# Editing a nanobody against an S1 domain

The target is the S1 motif domain of polyribonucleotide nucleotidyltransferase from Magnetococcus marinus.

Target sequence: GQVYEGKVVRITDFGAFVNILPNKDGLVHISQLANRRVQNVTDVVKEGDVVTVKVLDVDRQGRVKLTMK

Starting nanobody, numbered sequentially rather than by an antibody scheme: EVQLVESGGGLVQPGGSLRLSCAASGGTDRFGVMGWFRQAPGKEREFVAAITTYWGLTAYADSVKGRFTISADNSKNTAYLQMNSLKPEDTAVYYCAKMRTPYSYDWGQGTLVTVSS

Co-folded model of the target and the binder:
Amino acid sequence: GQVYEGKVVRITDFGAFVNILPNKDGLVHISQLANRRVQNVTDVVKEGDVVTVKVLDVDRQGRVKLTMK
Amino acid sequence: EVQLVESGGGLVQPGGSLRLSCAASGGTDRFGVMGWFRQAPGKEREFVAAITTYWGLTAYADSVKGRFTISADNSKNTAYLQMNSLKPEDTAVYYCAKMRTPYSYDWGQGTLVTVSS
């Protein structure tokens, strides 16, 4: 799949929102941050980080699911 | 190095249509994002539309939703902006952009779109 670079714009307990297009964010769920169990999202990423992601899925509501794995 | 060549600008009456093209060449690109920005006289450059070229995810500025459609032809490394129902406030220089990083884009030279009655 195509690789994108995105900017982390918001951190939550369950993951990180990453901007991949102007006006469009996707979610990297905590389970998708690394190839290991991640206890805290902030152990891996912080707001403003540039991260490499792939699109896993786009649901019917247009919500974009991302992975960093 | 990426080169971006816009075409398709011109003078059109309100309610008319134009199709802009942006052909990309050169460089290595691991970011599949192309888009359009515009700059009207005396205003800052503003986002219009963007597309992820392989997945086909799109984003639009609110001011153009329903009137403009962005698309891509990956075999030609080209993005298109179909502009329908044009209004005088759409008058601007339209710049093609290709994402290098989330903070920066490569820019074309721009193509002028004038919407005037």

All structures and outcomes here are computational predictions, not assay measurements.

## Phenylalanine 31 to tyrosine, leucine 57 to serine

The starting nanobody, our first parent sequence, has no reliable pose, so its contacts are unknown. Is predicted binding lost with these edits to its CDR1 and CDR2 loops?

Yes, it declines. Both edits add a hydroxyl, but the candidate's placement is also uncertain, so contacts cannot explain why.

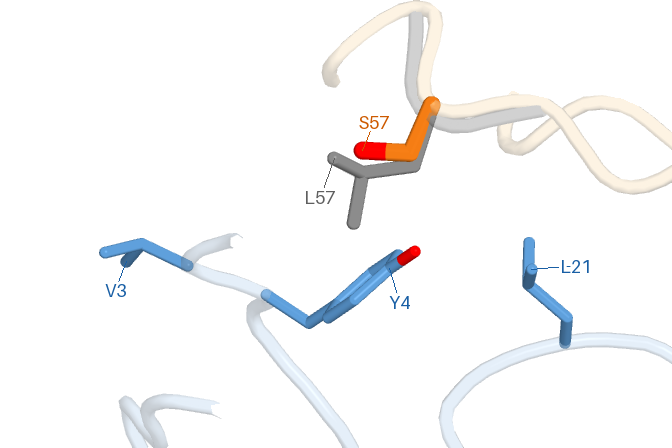
Leucine 57 to serine near target Val3, Tyr4 and Leu21, with the old side chain gray, the new one orange and target residues blue. Throughout, dashed lines are the polar contacts of just the one model drawn; the text counts only contacts that most of the models share.

## Threonine 52 to methionine, methionine 99 to aspartate

How does predicted affinity compare with the parent's when CDR2 gains a flexible hydrophobic side chain and CDR3 gains a negative charge?

It matches closely. The pose stays unresolved, and the parent is kept.

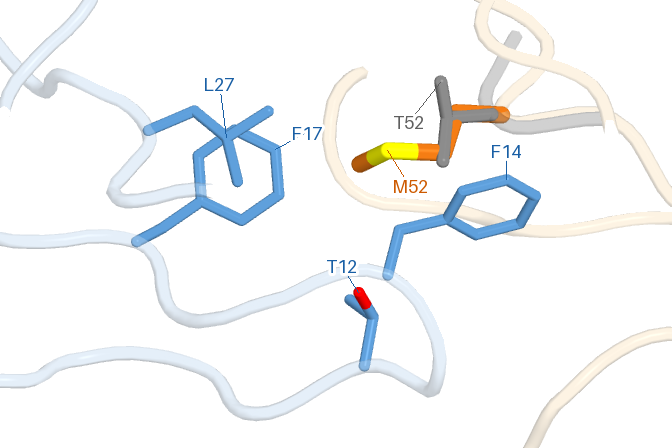
Threonine 52 to methionine, with target Thr12, Phe14, Phe17 and Leu27.

## Arginine 30 to glycine, valine 33 to aspartate, tyrosine 54 to threonine, leucine 57 to tyrosine

Is modelled binding impaired by making CDR1 more acidic and moving an aromatic ring along CDR2?

Yes, it is impaired. With no dependable pose, the cause is unclear.

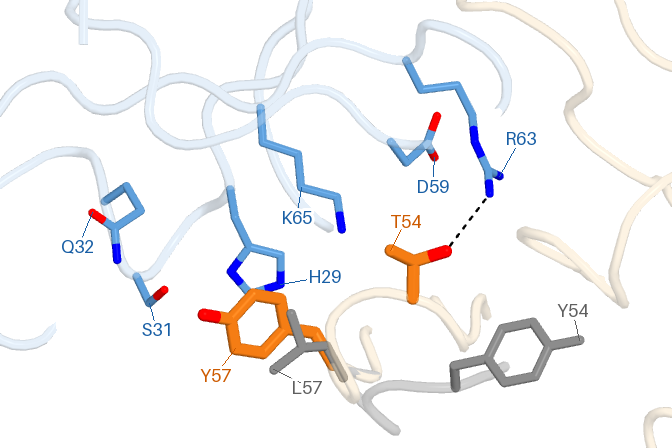
Leucine 57 to tyrosine and tyrosine 54 to threonine, with target His29, Ser31, Gln32, Asp59, Arg63 and Lys65.

## Arginine 30 to serine, phenylalanine 31 to tyrosine

Is predicted binding lost when CDR1 gives up a positive charge and gains two hydroxyls?

Yes, it declines, again without a settled pose. Tyr31 has now appeared in two weaker candidates, though never alone.

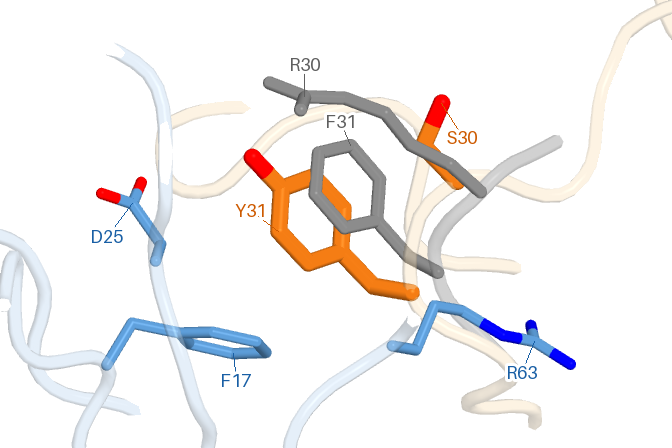
Phenylalanine 31 to tyrosine and arginine 30 to serine, with target Phe17, Asp25 and Arg63.

## Tyrosine 54 to asparagine, alanine 59 to leucine

How does expected affinity compare when CDR2 trades a ring for an amide and adds bulk further along?

It falls short of the parent's. The placement is too uncertain to suggest a reason.

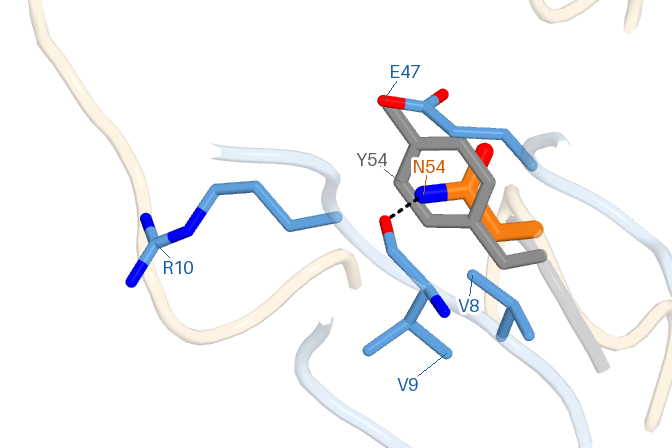
Tyrosine 54 to asparagine, with target Val8, Val9, Arg10 and Glu47.

## Tyrosine 54 to histidine, leucine 57 to phenylalanine

Is predicted binding impaired by a smaller ring at one CDR2 position and a new ring at another?

Yes, it weakens, and no trustworthy contacts emerge to explain it.

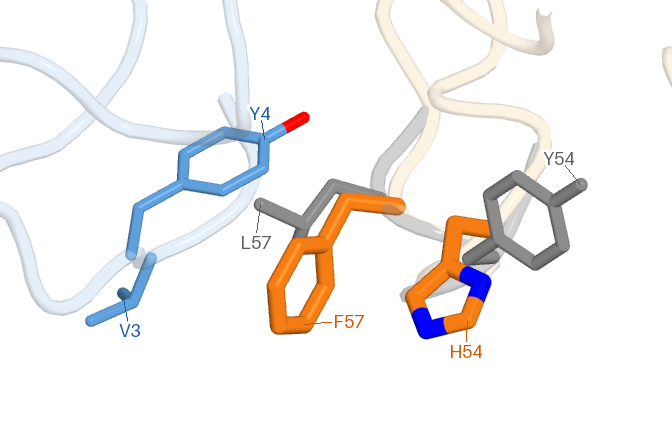
Leucine 57 to phenylalanine and tyrosine 54 to histidine, with target Val3 and Tyr4.

## Threonine 52 to valine, tyrosine 54 to serine, arginine 100 to tyrosine, tyrosine 103 to threonine

Is computed binding lost with these paired edits in CDR2 and CDR3?

No, it is roughly preserved, and the parent stays. The pose remains doubtful, and opposing effects could be cancelling.

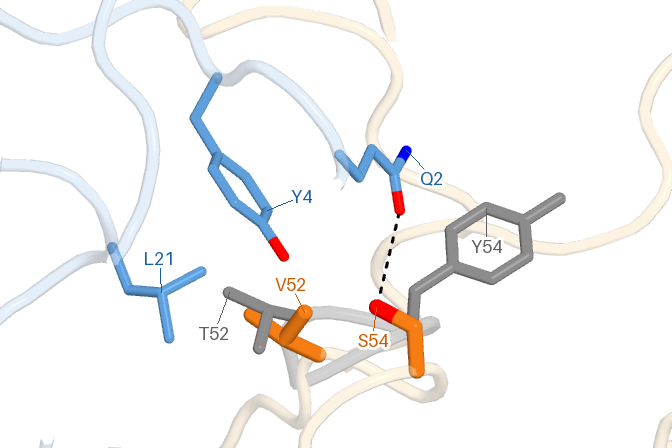
Threonine 52 to valine and tyrosine 54 to serine, with target Gln2, Tyr4 and Leu21.

## Proline 102 to aspartate, tyrosine 103 to glycine

How does predicted affinity compare once CDR3 loses a rigid proline and an aromatic ring?

It falls short. A floppier loop may be responsible, but there is no reliable pose to support that inference.

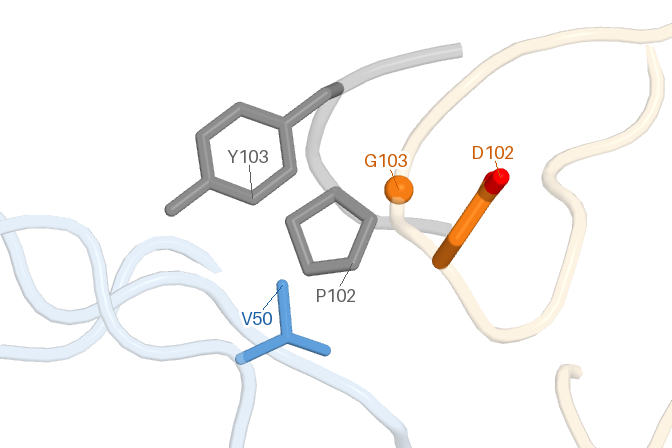
Proline 102 to aspartate and tyrosine 103 to glycine, with target Val50.

## Tryptophan 55 to phenylalanine, tyrosine 105 to arginine

Is modelled binding impaired by a smaller aromatic in CDR2 and an added positive charge in CDR3?

Not at all; it is enhanced, and this candidate becomes the parent sequence. A credible pose appears, with binder Phe55 against target Val55 and Val58, hydrophobic strand residues that suit a nonpolar ring. Binder Arg105 makes no consistent contact, so any contribution is probably indirect. Neither edit can be credited alone.

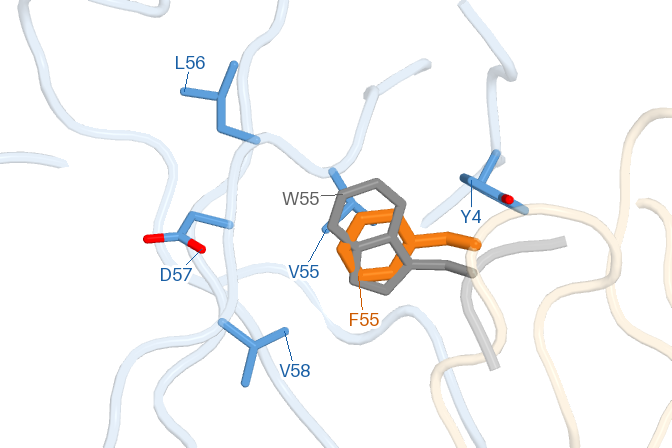
Tryptophan 55 to phenylalanine, with target Tyr4, Val55, Leu56, Asp57 and Val58.

## Threonine 52 to serine, threonine 53 to valine

In CDR2, Thr52 rests on target Tyr4 and Leu21, while Thr53 has no lasting contact. Is predicted binding lost with these edits?

Yes, it declines, and the pose becomes uncertain again. Serine lacks threonine's methyl group, which may have helped cover that hydrophobic patch, although Val53 could also be responsible.

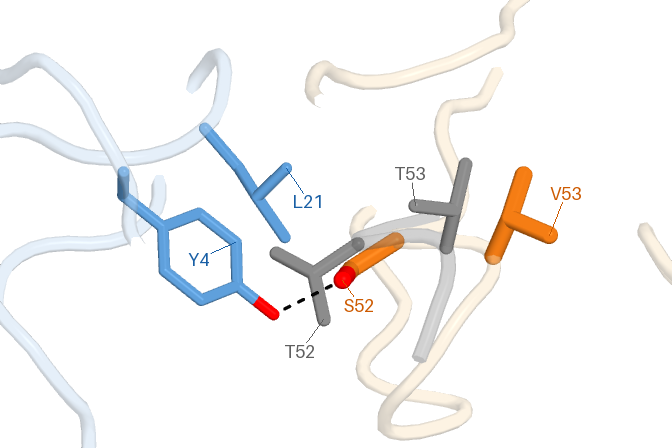
Threonine 52 to serine and threonine 53 to valine, with target Tyr4 and Leu21.

## Glycine 32 to arginine, threonine 52 to isoleucine, phenylalanine 55 to tryptophan, leucine 57 to isoleucine

In CDR1, Gly32 grazes target Val3 and Tyr4. In CDR2, Thr52 meets target Tyr4 and Leu21, Phe55 meets target Val55 and Val58, and Leu57 meets target Leu21, Lys24 and Val64. How does this candidate compare in predicted affinity?

It far outperforms the parent and replaces it. Binder Ile52 adds target Ile20 to its contacts, Trp55 spreads over target Tyr4, Val55, Leu56 and Asp57, and Ile57 lies against target Lys24, Val55, Val58 and Val64. Binder Arg32 only brushes target Gln2.

Elsewhere, binder Ala50 reaches target Leu21 as binder Val33 leaves it, binder Tyr54 leaves target Gln2, and binder Thr58 loses a backbone hydrogen bond to target Lys24. Fuller coverage of the hydrophobic strands plausibly outweighs these losses, though no edit is isolated.

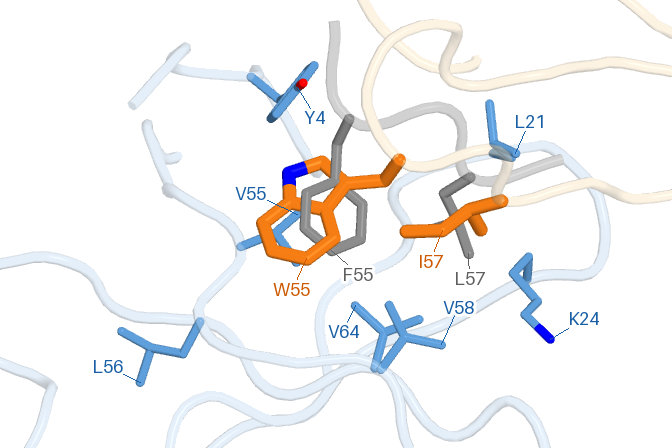
Leucine 57 to isoleucine and phenylalanine 55 to tryptophan, with target Tyr4, Leu21, Lys24, Val55, Leu56, Val58 and Val64.

## Arginine 32 to glycine, isoleucine 52 to threonine

Binder Arg32 skims target Gln2, and Ile52 sits against target Tyr4, Ile20 and Leu21. Is expected binding impaired by reverting both?

Yes, severely. Binder Gly32 only grazes target Gln2 and Tyr4, and Thr52 loses target Ile20, although binder Val33 regains target Leu21. At least one of the reverted residues therefore matters, perhaps because isoleucine fills the nonpolar patch better than threonine.

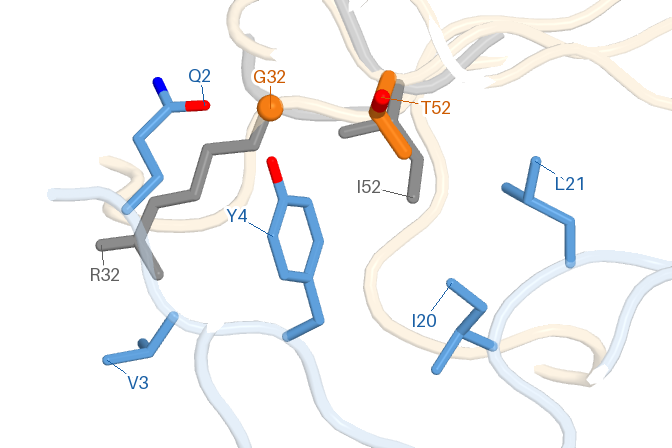
Isoleucine 52 to threonine and arginine 32 to glycine, with target Gln2, Val3, Tyr4, Ile20 and Leu21.

## Arginine 32 to phenylalanine, tyrosine 103 to asparagine

Binder Arg32 lightly touches target Gln2, while Tyr103 in CDR3 lies on target Lys7 and Val50. Is predicted binding lost with these edits?

Yes, it declines sharply. Binder Phe32 still just reaches target Gln2, but Asn103 only skims target Glu5. Binder Met99 leaves target Pro22, Pro102 shifts from target Asn19 and Ile20 to Glu5, and Phe31 picks up target Gln2. A small amide probably cannot replace the ring's packing, though losing arginine may also cost.

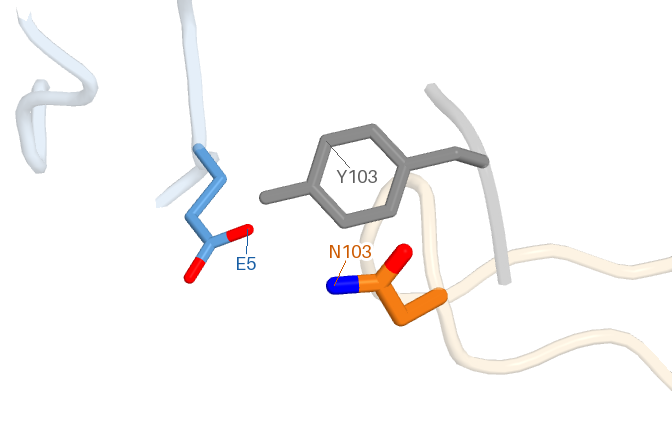
Tyrosine 103 to asparagine, with target Glu5.

## Arginine 32 to glycine, valine 33 to isoleucine, isoleucine 57 to leucine, tyrosine 103 to glycine

Binder Arg32 grazes target Gln2, and Val33 touches target Tyr4. Binder Ile57 covers target Lys24, Val55, Val58 and Val64, and Tyr103 covers target Lys7 and Val50. How does this candidate's modelled affinity compare?

It falls far short, and the pose is no longer reliable. Stripping the side chains from positions 32 and 103 is a plausible cause, but the four edits cannot be separated.

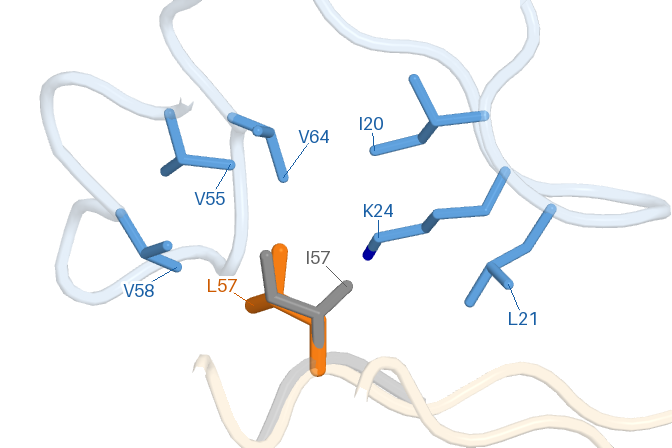
Isoleucine 57 to leucine, with target Ile20, Leu21, Lys24, Val55, Val58 and Val64.

## Valine 33 to isoleucine, tyrosine 103 to tryptophan

Binder Val33 rests on target Tyr4, and Tyr103 on target Lys7 and Val50. Is predicted binding impaired by enlarging both?

No, it is enhanced, giving a new parent sequence. Binder Ile33 keeps target Tyr4, while Trp103 holds target Lys7 and Val50 and adds Gly6. Binder Pro102 loses target Asn19 and Ile20. Glycine leaves the target strand exposed, which may suit a broad, flat indole, although Ile33 could share the credit.

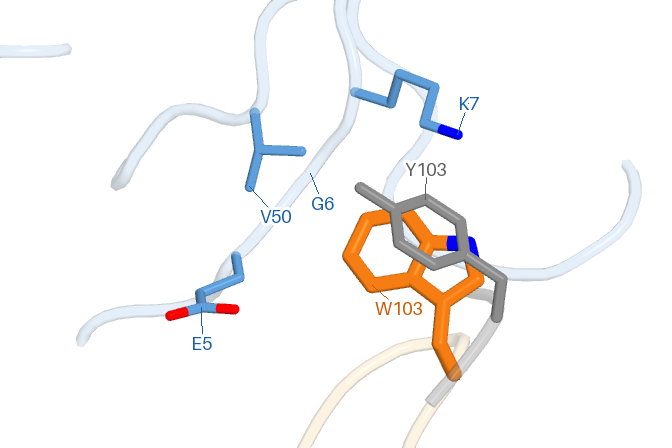
Tyrosine 103 to tryptophan, with target Glu5, Gly6, Lys7 and Val50.

## Alanine 50 to arginine, arginine 105 to tyrosine

Ala50 in CDR2 nestles against target Leu21, while Arg105 in CDR3 has no persistent contact. Is computed binding lost with these edits?

Yes, it drops steeply, and no dependable pose remains. A long, charged side chain may not fit against target Leu21. However, Arg105 arrived when the pose first settled, so its removal could matter too.

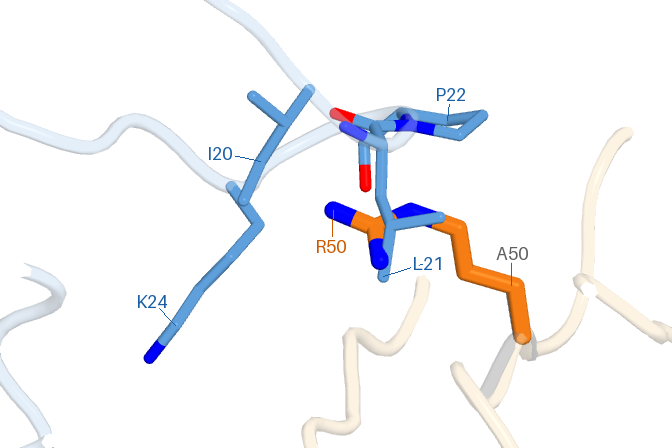
Alanine 50 to arginine, with target Ile20, Leu21, Pro22 and Lys24.

## Arginine 32 to histidine, tryptophan 55 to asparagine, threonine 58 to leucine, tryptophan 103 to glutamine

In this parent, Arg32 lies against target Gln2 and hydrogen-bonds to the backbone of target Val3. Binder Trp55 covers target Val55 and Asp57, Thr58 brushes target Leu21 and Lys24, and Trp103 covers target Gly6, Lys7 and Val50. How does the candidate compare in predicted affinity?

It falls far short. Binder His32 and Gln103 make no stable contact, and Asn55 hardly reaches target Val55. Binder Ala50 and Met99 also lose target Leu21 and Pro22, respectively.

Binder Leu58 gains a backbone hydrogen bond to target Lys24, while binder Ile33 and Tyr54 pick up target Leu21 and Gln2, respectively. These gains apparently cannot offset losing two large rings and the arginine.

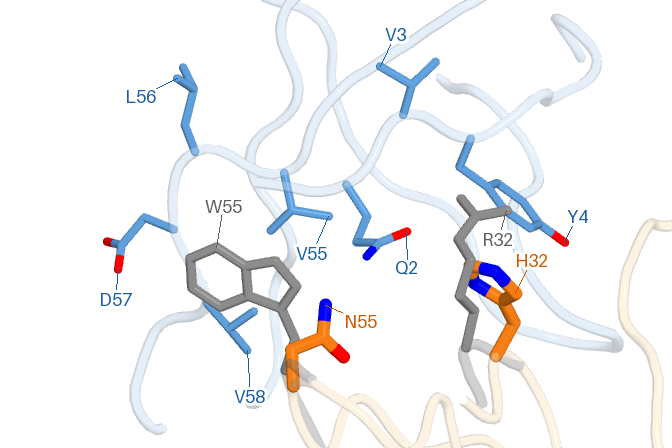
Tryptophan 55 to asparagine and arginine 32 to histidine, with target Gln2, Val3, Tyr4, Val55, Leu56, Asp57 and Val58.

## What the predictions favor

The best design is the candidate that introduced Ile33 and Trp103. It also carries Arg32, Ile52, Ile57 and Arg105. Its predicted binding is far better than the start's, with a moderately confident interface.

Final sequence: EVQLVESGGGLVQPGGSLRLSCAASGGTDRFRIMGWFRQAPGKEREFVAAIITYWGITAYADSVKGRFTISADNSKNTAYLQMNSLKPEDTAVYYCAKMRTPWSRDWGQGTLVTVSS

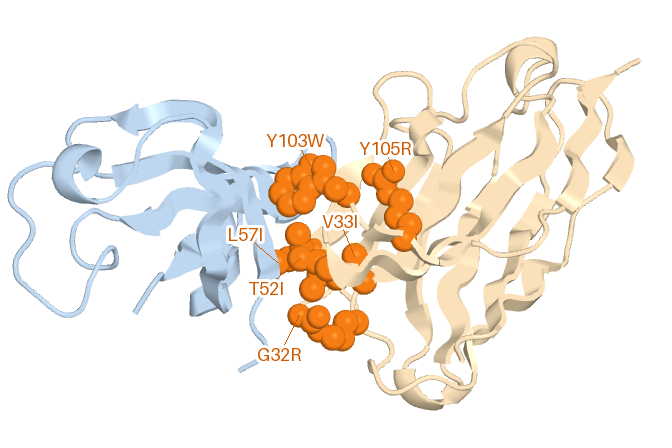
The whole final complex, with the target pale blue, the binder pale orange and side chains that differ from the start as orange spheres.

The predictions favor hydrophobic coverage of the target's strands. Branched nonpolar side chains suit the center: binder Ile33 on target Tyr4, Ile52 on target Tyr4 and Leu21, and Ile57 on target Lys24, Val55, Val58 and Val64. Small binder alanines at 50 and 59 sit against target Leu21.

Large aromatics suit the flanks, with binder Trp55 over target Val55 and Asp57, and Trp103 over target Gly6, Lys7 and Val50. Binder Arg32 offers a long hydrogen-bond donor to the backbone of target Val3. In support, binder Phe47 and Met99 meet target Pro22, Thr101 meets target Glu5, and Tyr60 makes a backbone hydrogen bond to target Asn23.

Because edits always came in groups, these preferences are inferences. In this pose, the predictions argue against small polar residues at binder positions 52, 55 and 103, a bulky charged residue at 50, and giving up the arginine at 32 or possibly the one at 105.